Q: How does a small protein grip a site that combines exposed backbone, hydrophobic side chains and charges of both signs? The target is retinol dehydrogenase 8-like from Amphiura filiformis, possibly a single domain of it, and the binder is a 72-residue minibinder.

Target sequence: MTSLVVLITGSSKGIGQEIALHLAKDPQRRFKVYATMRNQSTRQDDLKTKAGSSLDDTLFIRELDVTKQETIDKTVKEIADSEGRIDVLVNNAGVGTADWWETSPTESFYDQMEVNFFGCVRMTKAVVPYMKKQRSGRILQFSSVLGLKAVPELAQYNSTKFALEGFSESVAPPLRKFNVW

Starting binder: MIKVSIYEEKDALRIKVENKKMEFDLIIIDLDFNTDELIDMIIEVVVDRMVKYSGDTKVKVTYNGNEYEFEQ

Structure prediction before any mutation:
Amino acid sequence: MTSLVVLITGSSKGIGQEIALHLAKDPQRRFKVYATMRNQSTRQDDLKTKAGSSLDDTLFIRELDVTKQETIDKTVKEIADSEGRIDVLVNNAGVGTADWWETSPTESFYDQMEVNFFGCVRMTKAVVPYMKKQRSGRILQFSSVLGLKAVPELAQYNSTKFALEGFSESVAPPLRKFNVW
Amino acid sequence: MIKVSIYEEKDALRIKVENKKMEFDLIIIDLDFNTDELIDMIIEVVVDRMVKYSGDTKVKVTYNGNEYEFEQ
């Protein structure tokens, strides 16, 4: 039985870390988890401690900043080269701030779109070629990754949520048809 | 109360986990539609986190028009 290879973004803390640990500690050893994060050297310690004996067995920590294409390309290629496949992509990296949209700088919108939307797009584009070659794969898109409820102060965050939903709806039909082959 | 809504939308599976204060939305693009334990394990993590951060312990799951309630 071959373990499923799972790539998770935003794994240094929060829900991404919790998912990575839960899958990696599966008693049936069904998953091999690549828990990725930006600034690995300064952000990995909590995950390493919690991983315990799973570290470097069923859980592998790797550098990946969804806003930096070179880190994506390097890590995705490394995973694909060493495992031969990527079965699951969990797009979890995300940021959000409560900000009054009329007075906040436009750059706040760019920052959230850059991580939440374009980060997801970059990851999906990097992984889909492998899933198409495999004729199998699963992409999990958290469109609301921080657990925040929609309120007026979350205009930037809500905009990224709708953009992700639009992207996901557009990508799903072509990928599904390909797998039918 | 934590609500887990699971519904199929055309070519994707949608899962929403929410209560009065928090929500997590998940869209699953599956190149193979066979449901497996992965999705269940991820929902479990999301629910456990909401229990931890909100104190809600009752969970309601809605799937295919059916509703199920239990305590976490």
């Amino acid at each position: 039985m071959t373990s499923l290879v799972v790539l998770i973004t935003g794994s240094s803390k929060g829900i991404g870390q919790e998912i990575a640990l839960h899958l990696a500690k599966d008693p049936q050893r069904r998953f091999k988890v690549y828990a990725t994060m930006r600034n690995q050297s300064t952000r990995q310690d909590d995950l390493k401690t919690k991983a315990g004996s799973s570290l470097d067995d069923t859980l592998f920590i790797r550098e990946l900043d969804v806003t930096k294409q070179e880190t994506i390309d390097k890590t995705v290629k490394e995973i694909a080269d060493s495992e031969g496949r990527i079965d699951v992509l969990v797009n979890n990296a995300g940021v959000g701030t409560a900000d009054w949209w009329e007075t906040s700088p436009t750059e706040s919108f760019y920052d959230q779109m850059e991580v939440n939307f374009f980060g997801c797009v970059r990851m999906t584009k990097a992984v889909v070629p492998y899933m198409k070659k495999q004729r199998s794969g699963r992409i999990l898109q958290f469109s609301s990754v921080l657990g925040l409820k929609a309120v007026p102060e979350l205009a930037q965050y809500n905009s990224t949520k709708f953009a992700l939903e639009g992207f996901s709806e557009s990508v799903a039909p072509p990928l599904r048809k390909f797998n039918v082959w | 109360m934590i609500k887990v809504s699971i519904y199929e939308e055309k070519d994707a599976l949608r899962i929403k986990v929410e209560n009065k204060k928090m929500e997590f939305d998940l869209i699953i693009i599956d190149l193979d539609f066979n449901t497996d334990e992965l999705i269940d394990m991820i929902i479990e993590v999301v629910v456990d986190r909401m229990v931890k951060y909100s104190g809600d312990t009752k969970v309601k799951v809605t799937y295919n028009g059916n509703e199920y309630e239990f305590e976490q």

A: It has to replace the hydrogen bonds that water supplies while covering the oily surfaces. All structures and binding outcomes here are computed predictions, not assay measurements. The binder's third strand pairs with the backbone of target I139, Q141 and S143, and its helix lies across target I15, I19 and L23. Each design is built on, and compared with, the best so far, called the reference.

Q: What does D11Y+K21E+F24M do?

A: It is predicted to leave binding about the same. In the binder's loops, Y11 gives up a salt bridge to target R176, while E21 gains a backbone hydrogen bond to target K149. On the third strand, M24 keeps much of the phenylalanine's hydrophobic contact. The start remains the reference.

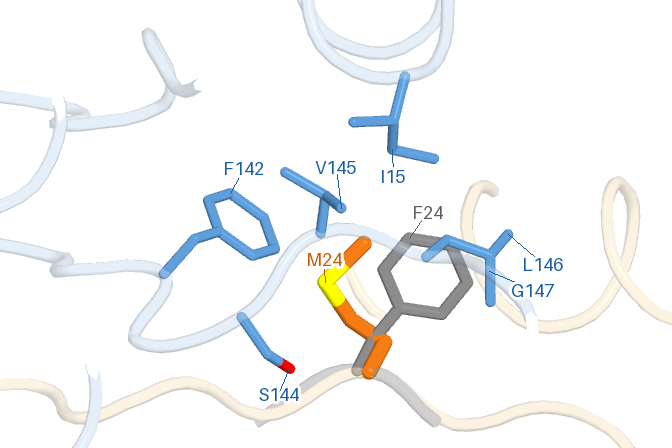
F24M, with the old side chain gray, the new one orange, and target residues including I15, F142 and L146 blue. Dashes in these pictures mark polar contacts in a single prediction; the discussion ignores those that don't recur across predictions.

Q: And F24Q+I29S+E37R?

A: Predicted binding hardly moves. Binder S29 keeps its backbone bond to target I139 but leaves S168 and A172, and binder R37 puts a like charge beside target R30 where there was a salt bridge. New hydrogen bonds elsewhere may compensate.

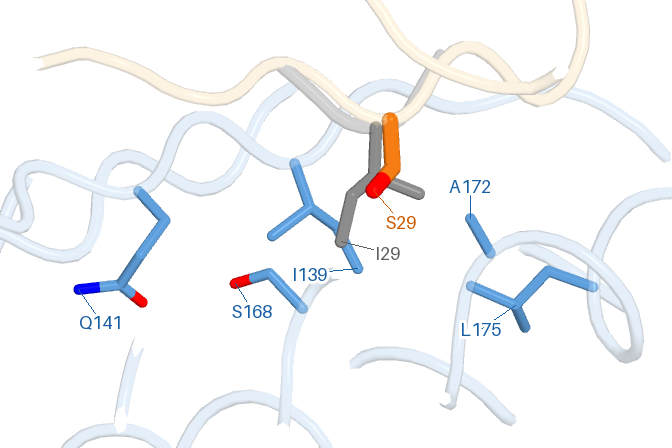
I29S beside target I139, S168 and A172.

Q: What about M41Y+V46Q, in the helix?

A: The pair is predicted to destabilize the complex. Binder Y41 adds hydrogen bonds to target D26 and R30, but binder Q46 sets a polar amide against target I15, which binder V45 no longer touches. Burying that amide may be costly, although neither change is tested alone.

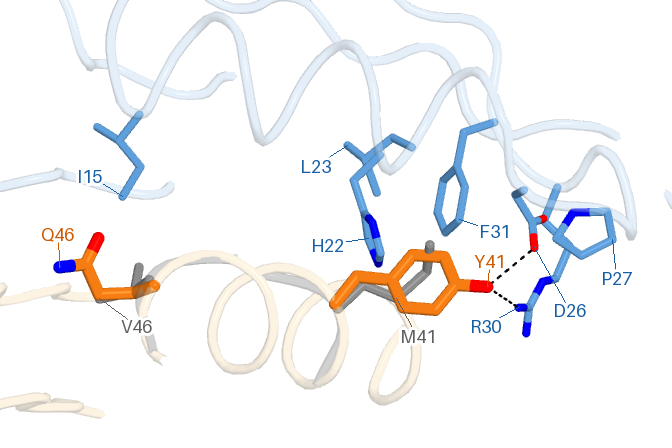
M41Y+V46Q among target I15, H22, D26, R30 and F31.

Q: How does M41H fare?

A: It is predicted to bind about as tightly as the reference. Like methionine, histidine rests on target H22, L23 and F31. It also hydrogen bonds to target H22 and R30, perhaps only repaying the cost of shedding water.

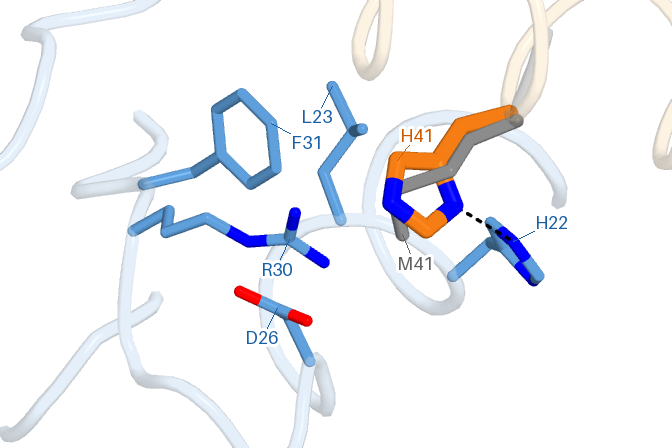
M41H near target H22, L23, R30 and F31.

Q: What happens with F24L?

A: Predicted stability is essentially unchanged. Leucine keeps target L146 and reaches F142, while losing I15, V145 and G147. This strand position seems not to need a ring.

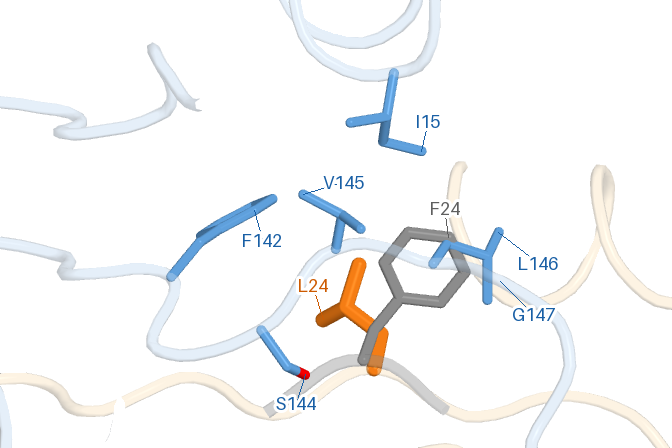
F24L with target I15, F142, V145 and L146.

Q: And L31A, in the loop after the third strand?

A: It is predicted to neither strengthen nor weaken binding appreciably. Leucine touches target M131, S136 and L175 and makes backbone bonds to G137 and N179, whereas alanine only grazes target R138. The contacts do not explain why that loss is tolerated.

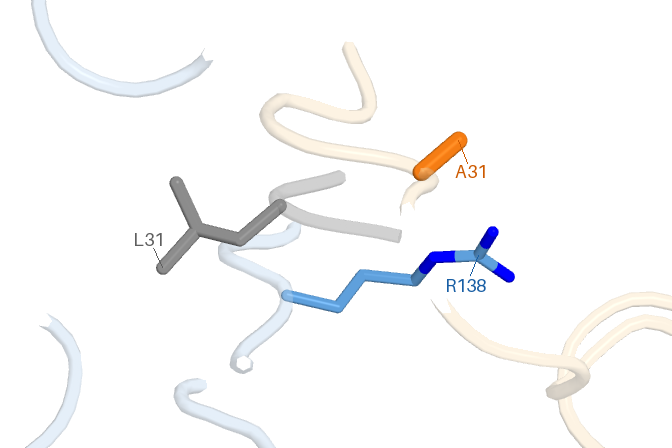
L31A near target R138, with the old binder overlaid on the new pose.

Q: What comes of F24W+F33Y+N34E?

A: The complex is predicted to be about as stable as before. Binder W24 fits against target I15, F142 and G147. Binder loop residues Y33 and E34 make no lasting contact, so the old contact between binder F33 and target R176 appears dispensable here.

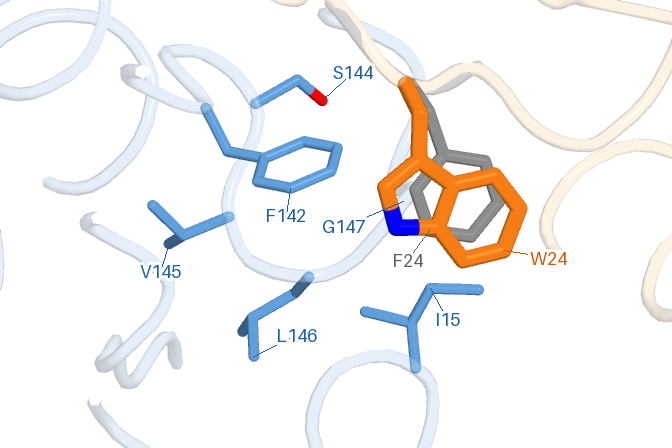
F24W beside target I15, F142 and G147.

Q: What does the charge reversal E18K do?

A: It has little predicted effect on binding. This second-strand position loses its salt bridge to target K149, as does binder E23. Such pairs may be worth little where water competes for the charges.

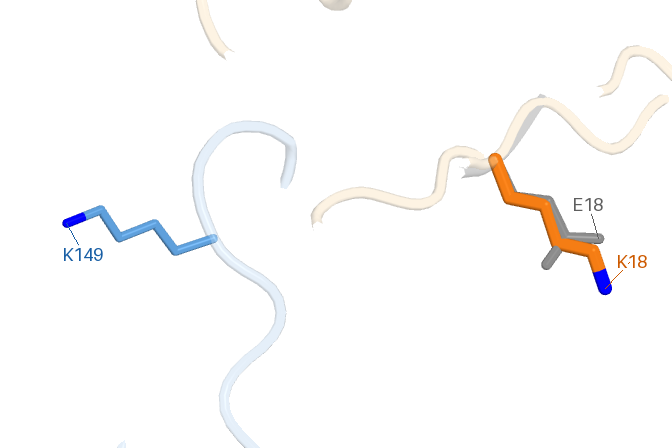
E18K and target K149.

Q: How about L38F?

A: It is predicted to stabilize the complex, and becomes the reference. From the binder's helix, F38 keeps leucine's contacts with target L23, F31 and V88 and extends to R138 and L140. The broader ring probably fills this largely hydrophobic hollow more completely. Binder K10 also gains a salt bridge to target E169.

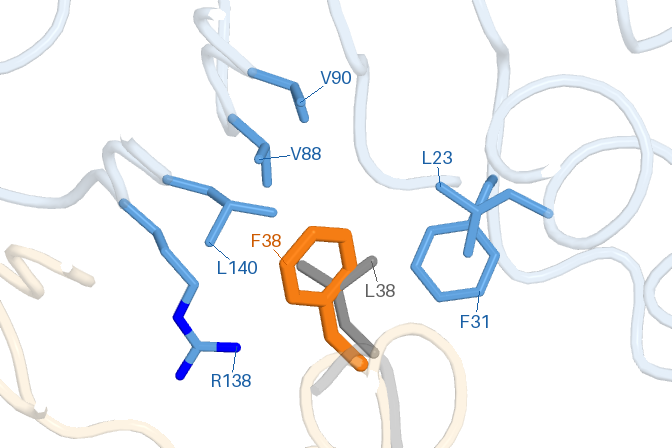
L38F among target L23, F31, V88, R138 and L140.

Q: And F38W+E44S?

A: This design is predicted to bind more weakly, so binder F38 and E44 stay. Tryptophan loses target L23, serine lacks glutamate's hydrogen bond to target H22, and binder K10 loses its salt bridge. The indole may fit awkwardly, but its effect cannot be separated from the serine's.

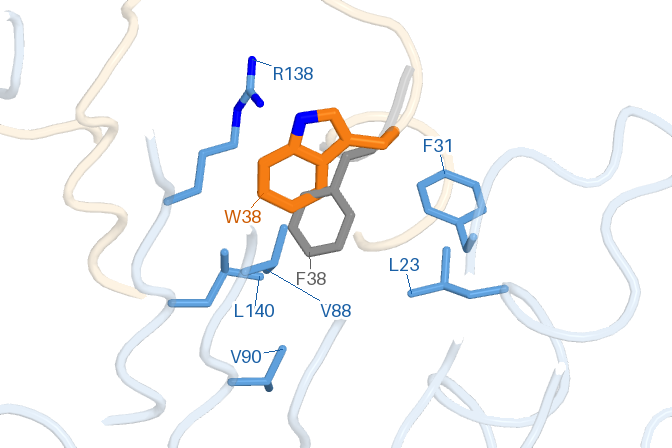
F38W among target L23, F31, V88 and L140.

Q: What does D25N do on the third strand?

A: Predicted binding stays level. Asparagine gives up the salt bridge to target K161, but also removes a like charge near target E165, and it hydrogen bonds to target S144. These effects may cancel, and backbone pairing with target S143 persists.

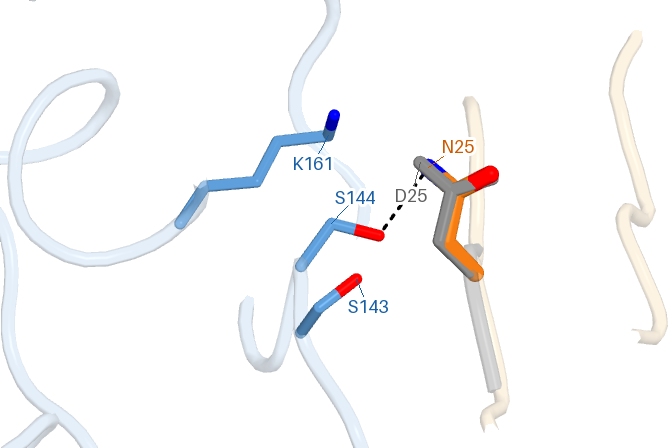
D25N with target S143, S144 and K161.

Q: What about A12W+R49L?

A: The predicted stability is much the same. Binder W12 reaches from the second strand onto target E169 and A172, where alanine offered little. In the helix, binder L49 still touches target I15 and E18 but cannot form arginine's salt bridge. A gain may be offsetting a loss.

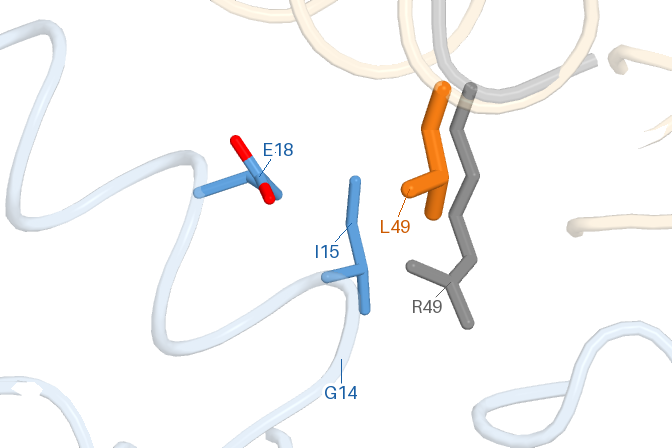
R49L beside target G14, I15 and E18.

Q: How does K10M+I27F+D32F turn out?

A: It is predicted to weaken binding. Binder F27 adds contact with target E169, and binder F32 with target R135, but binder M10 cannot form lysine's salt bridge to target E169. Binder R14 also ends up near the like charge of target K161. Covering charges with oily groups may be unfavorable, though no single change can be blamed.

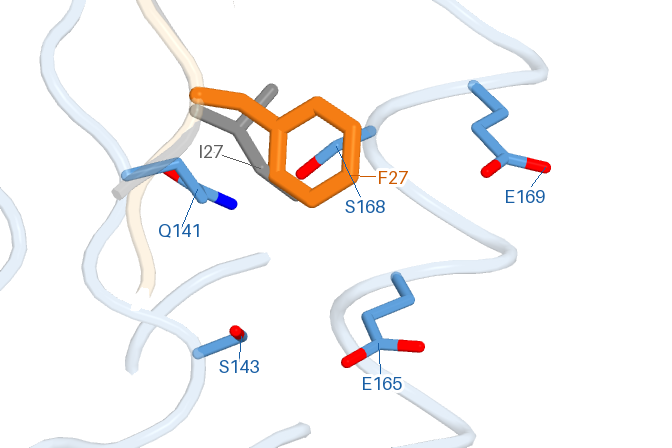
I27F near target Q141, E165, S168 and E169.

Q: And I29L+R49Y?

A: This design is predicted to bind more tightly, and both changes join F38 in the reference. Binder L29 keeps the backbone bond to target I139 and now leans on that residue, retaining target A172 but leaving S168 and L175. Binder Y49 covers target G14, I15 and E18 without a salt bridge. Better shape matching at either position is a plausible reason.

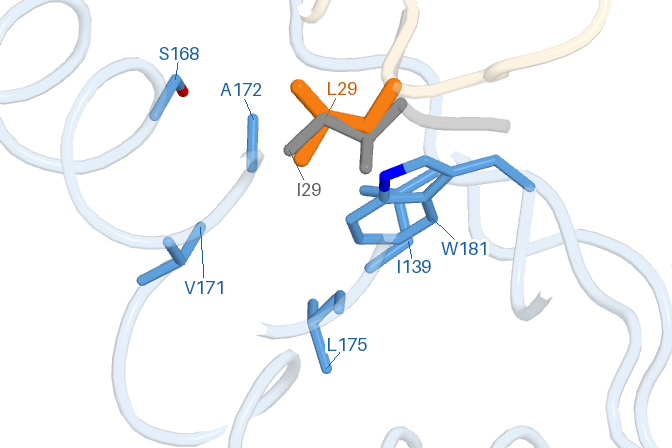
I29L among target I139, S168, A172 and L175.

Q: What happens with D25N+L31M?

A: No clear shift in binding is predicted. In this reference, binder L31 touches only target W181, while M31 spreads over target M131, S136, G137 and their neighbors. Binder N25 again trades its salt bridge for hydrogen bonds. The contacts do not explain why the wider footprint brings no gain.

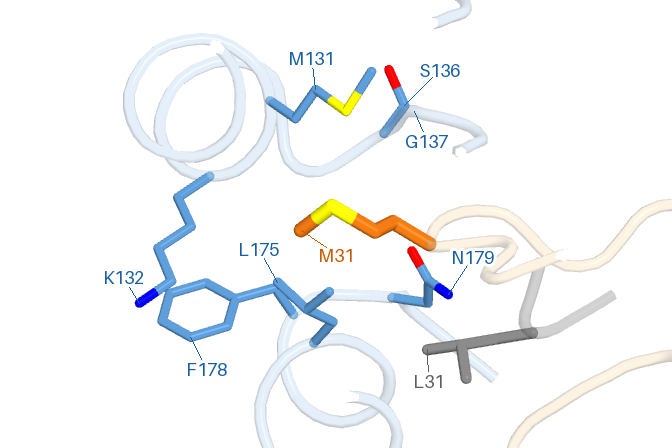
L31M near target M131, S136, G137 and N179, with the old binder overlaid on the new pose.

Q: What about N19Y+D30W+Y49N?

A: Together they are predicted to destabilize the complex. Binder Y19 loses a backbone bond to target K149, and binder W30 loses the salt bridge to target R138. Binder N49 hydrogen bonds to target E18 but leaves G14. Any of these losses could contribute.

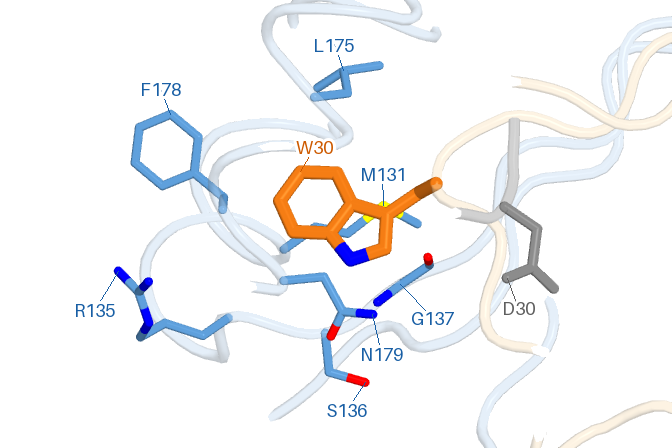
D30W with target M131, R135, S136 and G137.

Q: And N19R+E23N?

A: The pair is predicted to weaken binding. Binder R19 lets go of target K149. Binder N23 loses the salt bridge to target K161, and its backbone pairing moves from target G147 to V145, which suggests that this end of the strand sits less well.

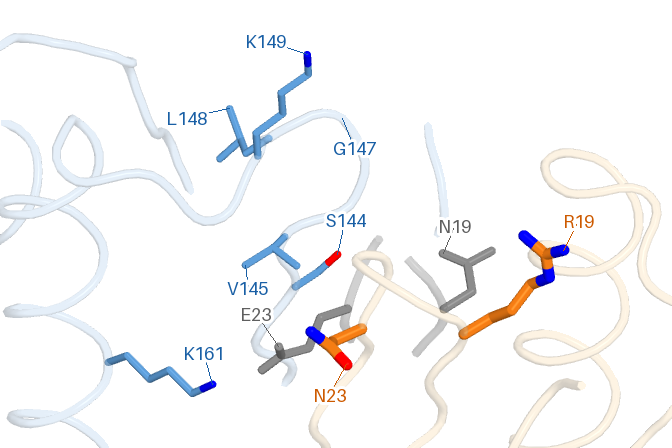
N19R+E23N near target V145, G147, K149 and K161.

Q: What does A12L+L31M+V46M do?

A: It is predicted to strengthen binding and becomes the reference. Binder L12 meets target S168 and E169, which alanine does not reach. Binder M31 exchanges target W181 for M131, S136 and a backbone bond to G137, while binder M46 keeps target I15 and adds F142. Since L31M brings no gain alongside D25N, the other changes may matter more, but none is isolated.

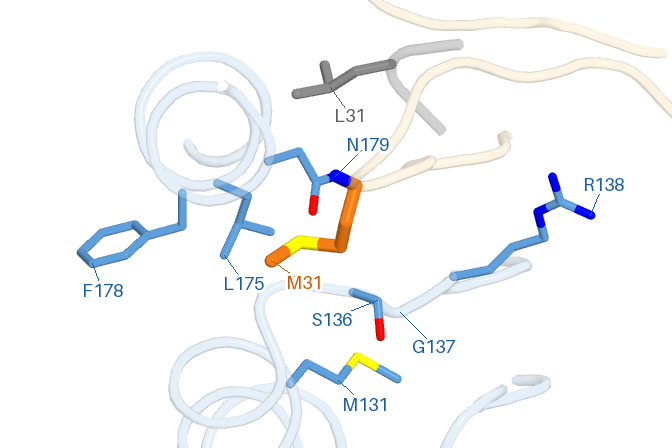
L31M beside target M131, S136 and G137, with the old binder overlaid on the new pose.

Q: Which design is best overall?

A: The one carrying A12L+I29L+L31M+L38F+V46M+R49Y. It is predicted to bind far more tightly than the start, with a confidently modelled interface.

Final binder: MIKVSIYEEKDLLRIKVENKKMEFDLIILDMDFNTDEFIDMIIEVMVDYMVKYSGDTKVKVTYNGNEYEFEQ

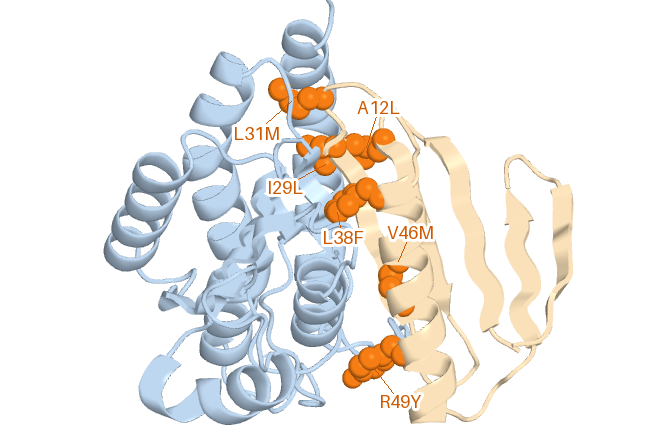
The whole final complex, with the target pale blue, the binder pale orange and side chains that differ from the start as orange spheres.

Q: So what does this target want from a binder?

A: The predictions favor a strand paired with the target's backbone through binder positions 23, 25, 27 and 29, with aliphatic side chains from 26 to 29. Beside it, they favor a helix with a hydrophobic face at binder positions 38, 41, 42, 45 and 46. Phenylalanine at 38, reaching from target L23 to L140, has the clearest support. Leucine at binder 12 and 29, methionine at 31 and 46, and tyrosine at 49 are supported only as parts of combinations.

Binder position 24 accepts varied side chains, and the salt bridges from binder 18 and 25 appear individually expendable. The cautions all come from combined changes, so they are less certain. On the binder, the predictions lean against tryptophan at 38, a polar side chain at 46, aromatic bulk at 27 or 30, and changes at 19 and 23 that undo backbone bonds to target K149 and G147.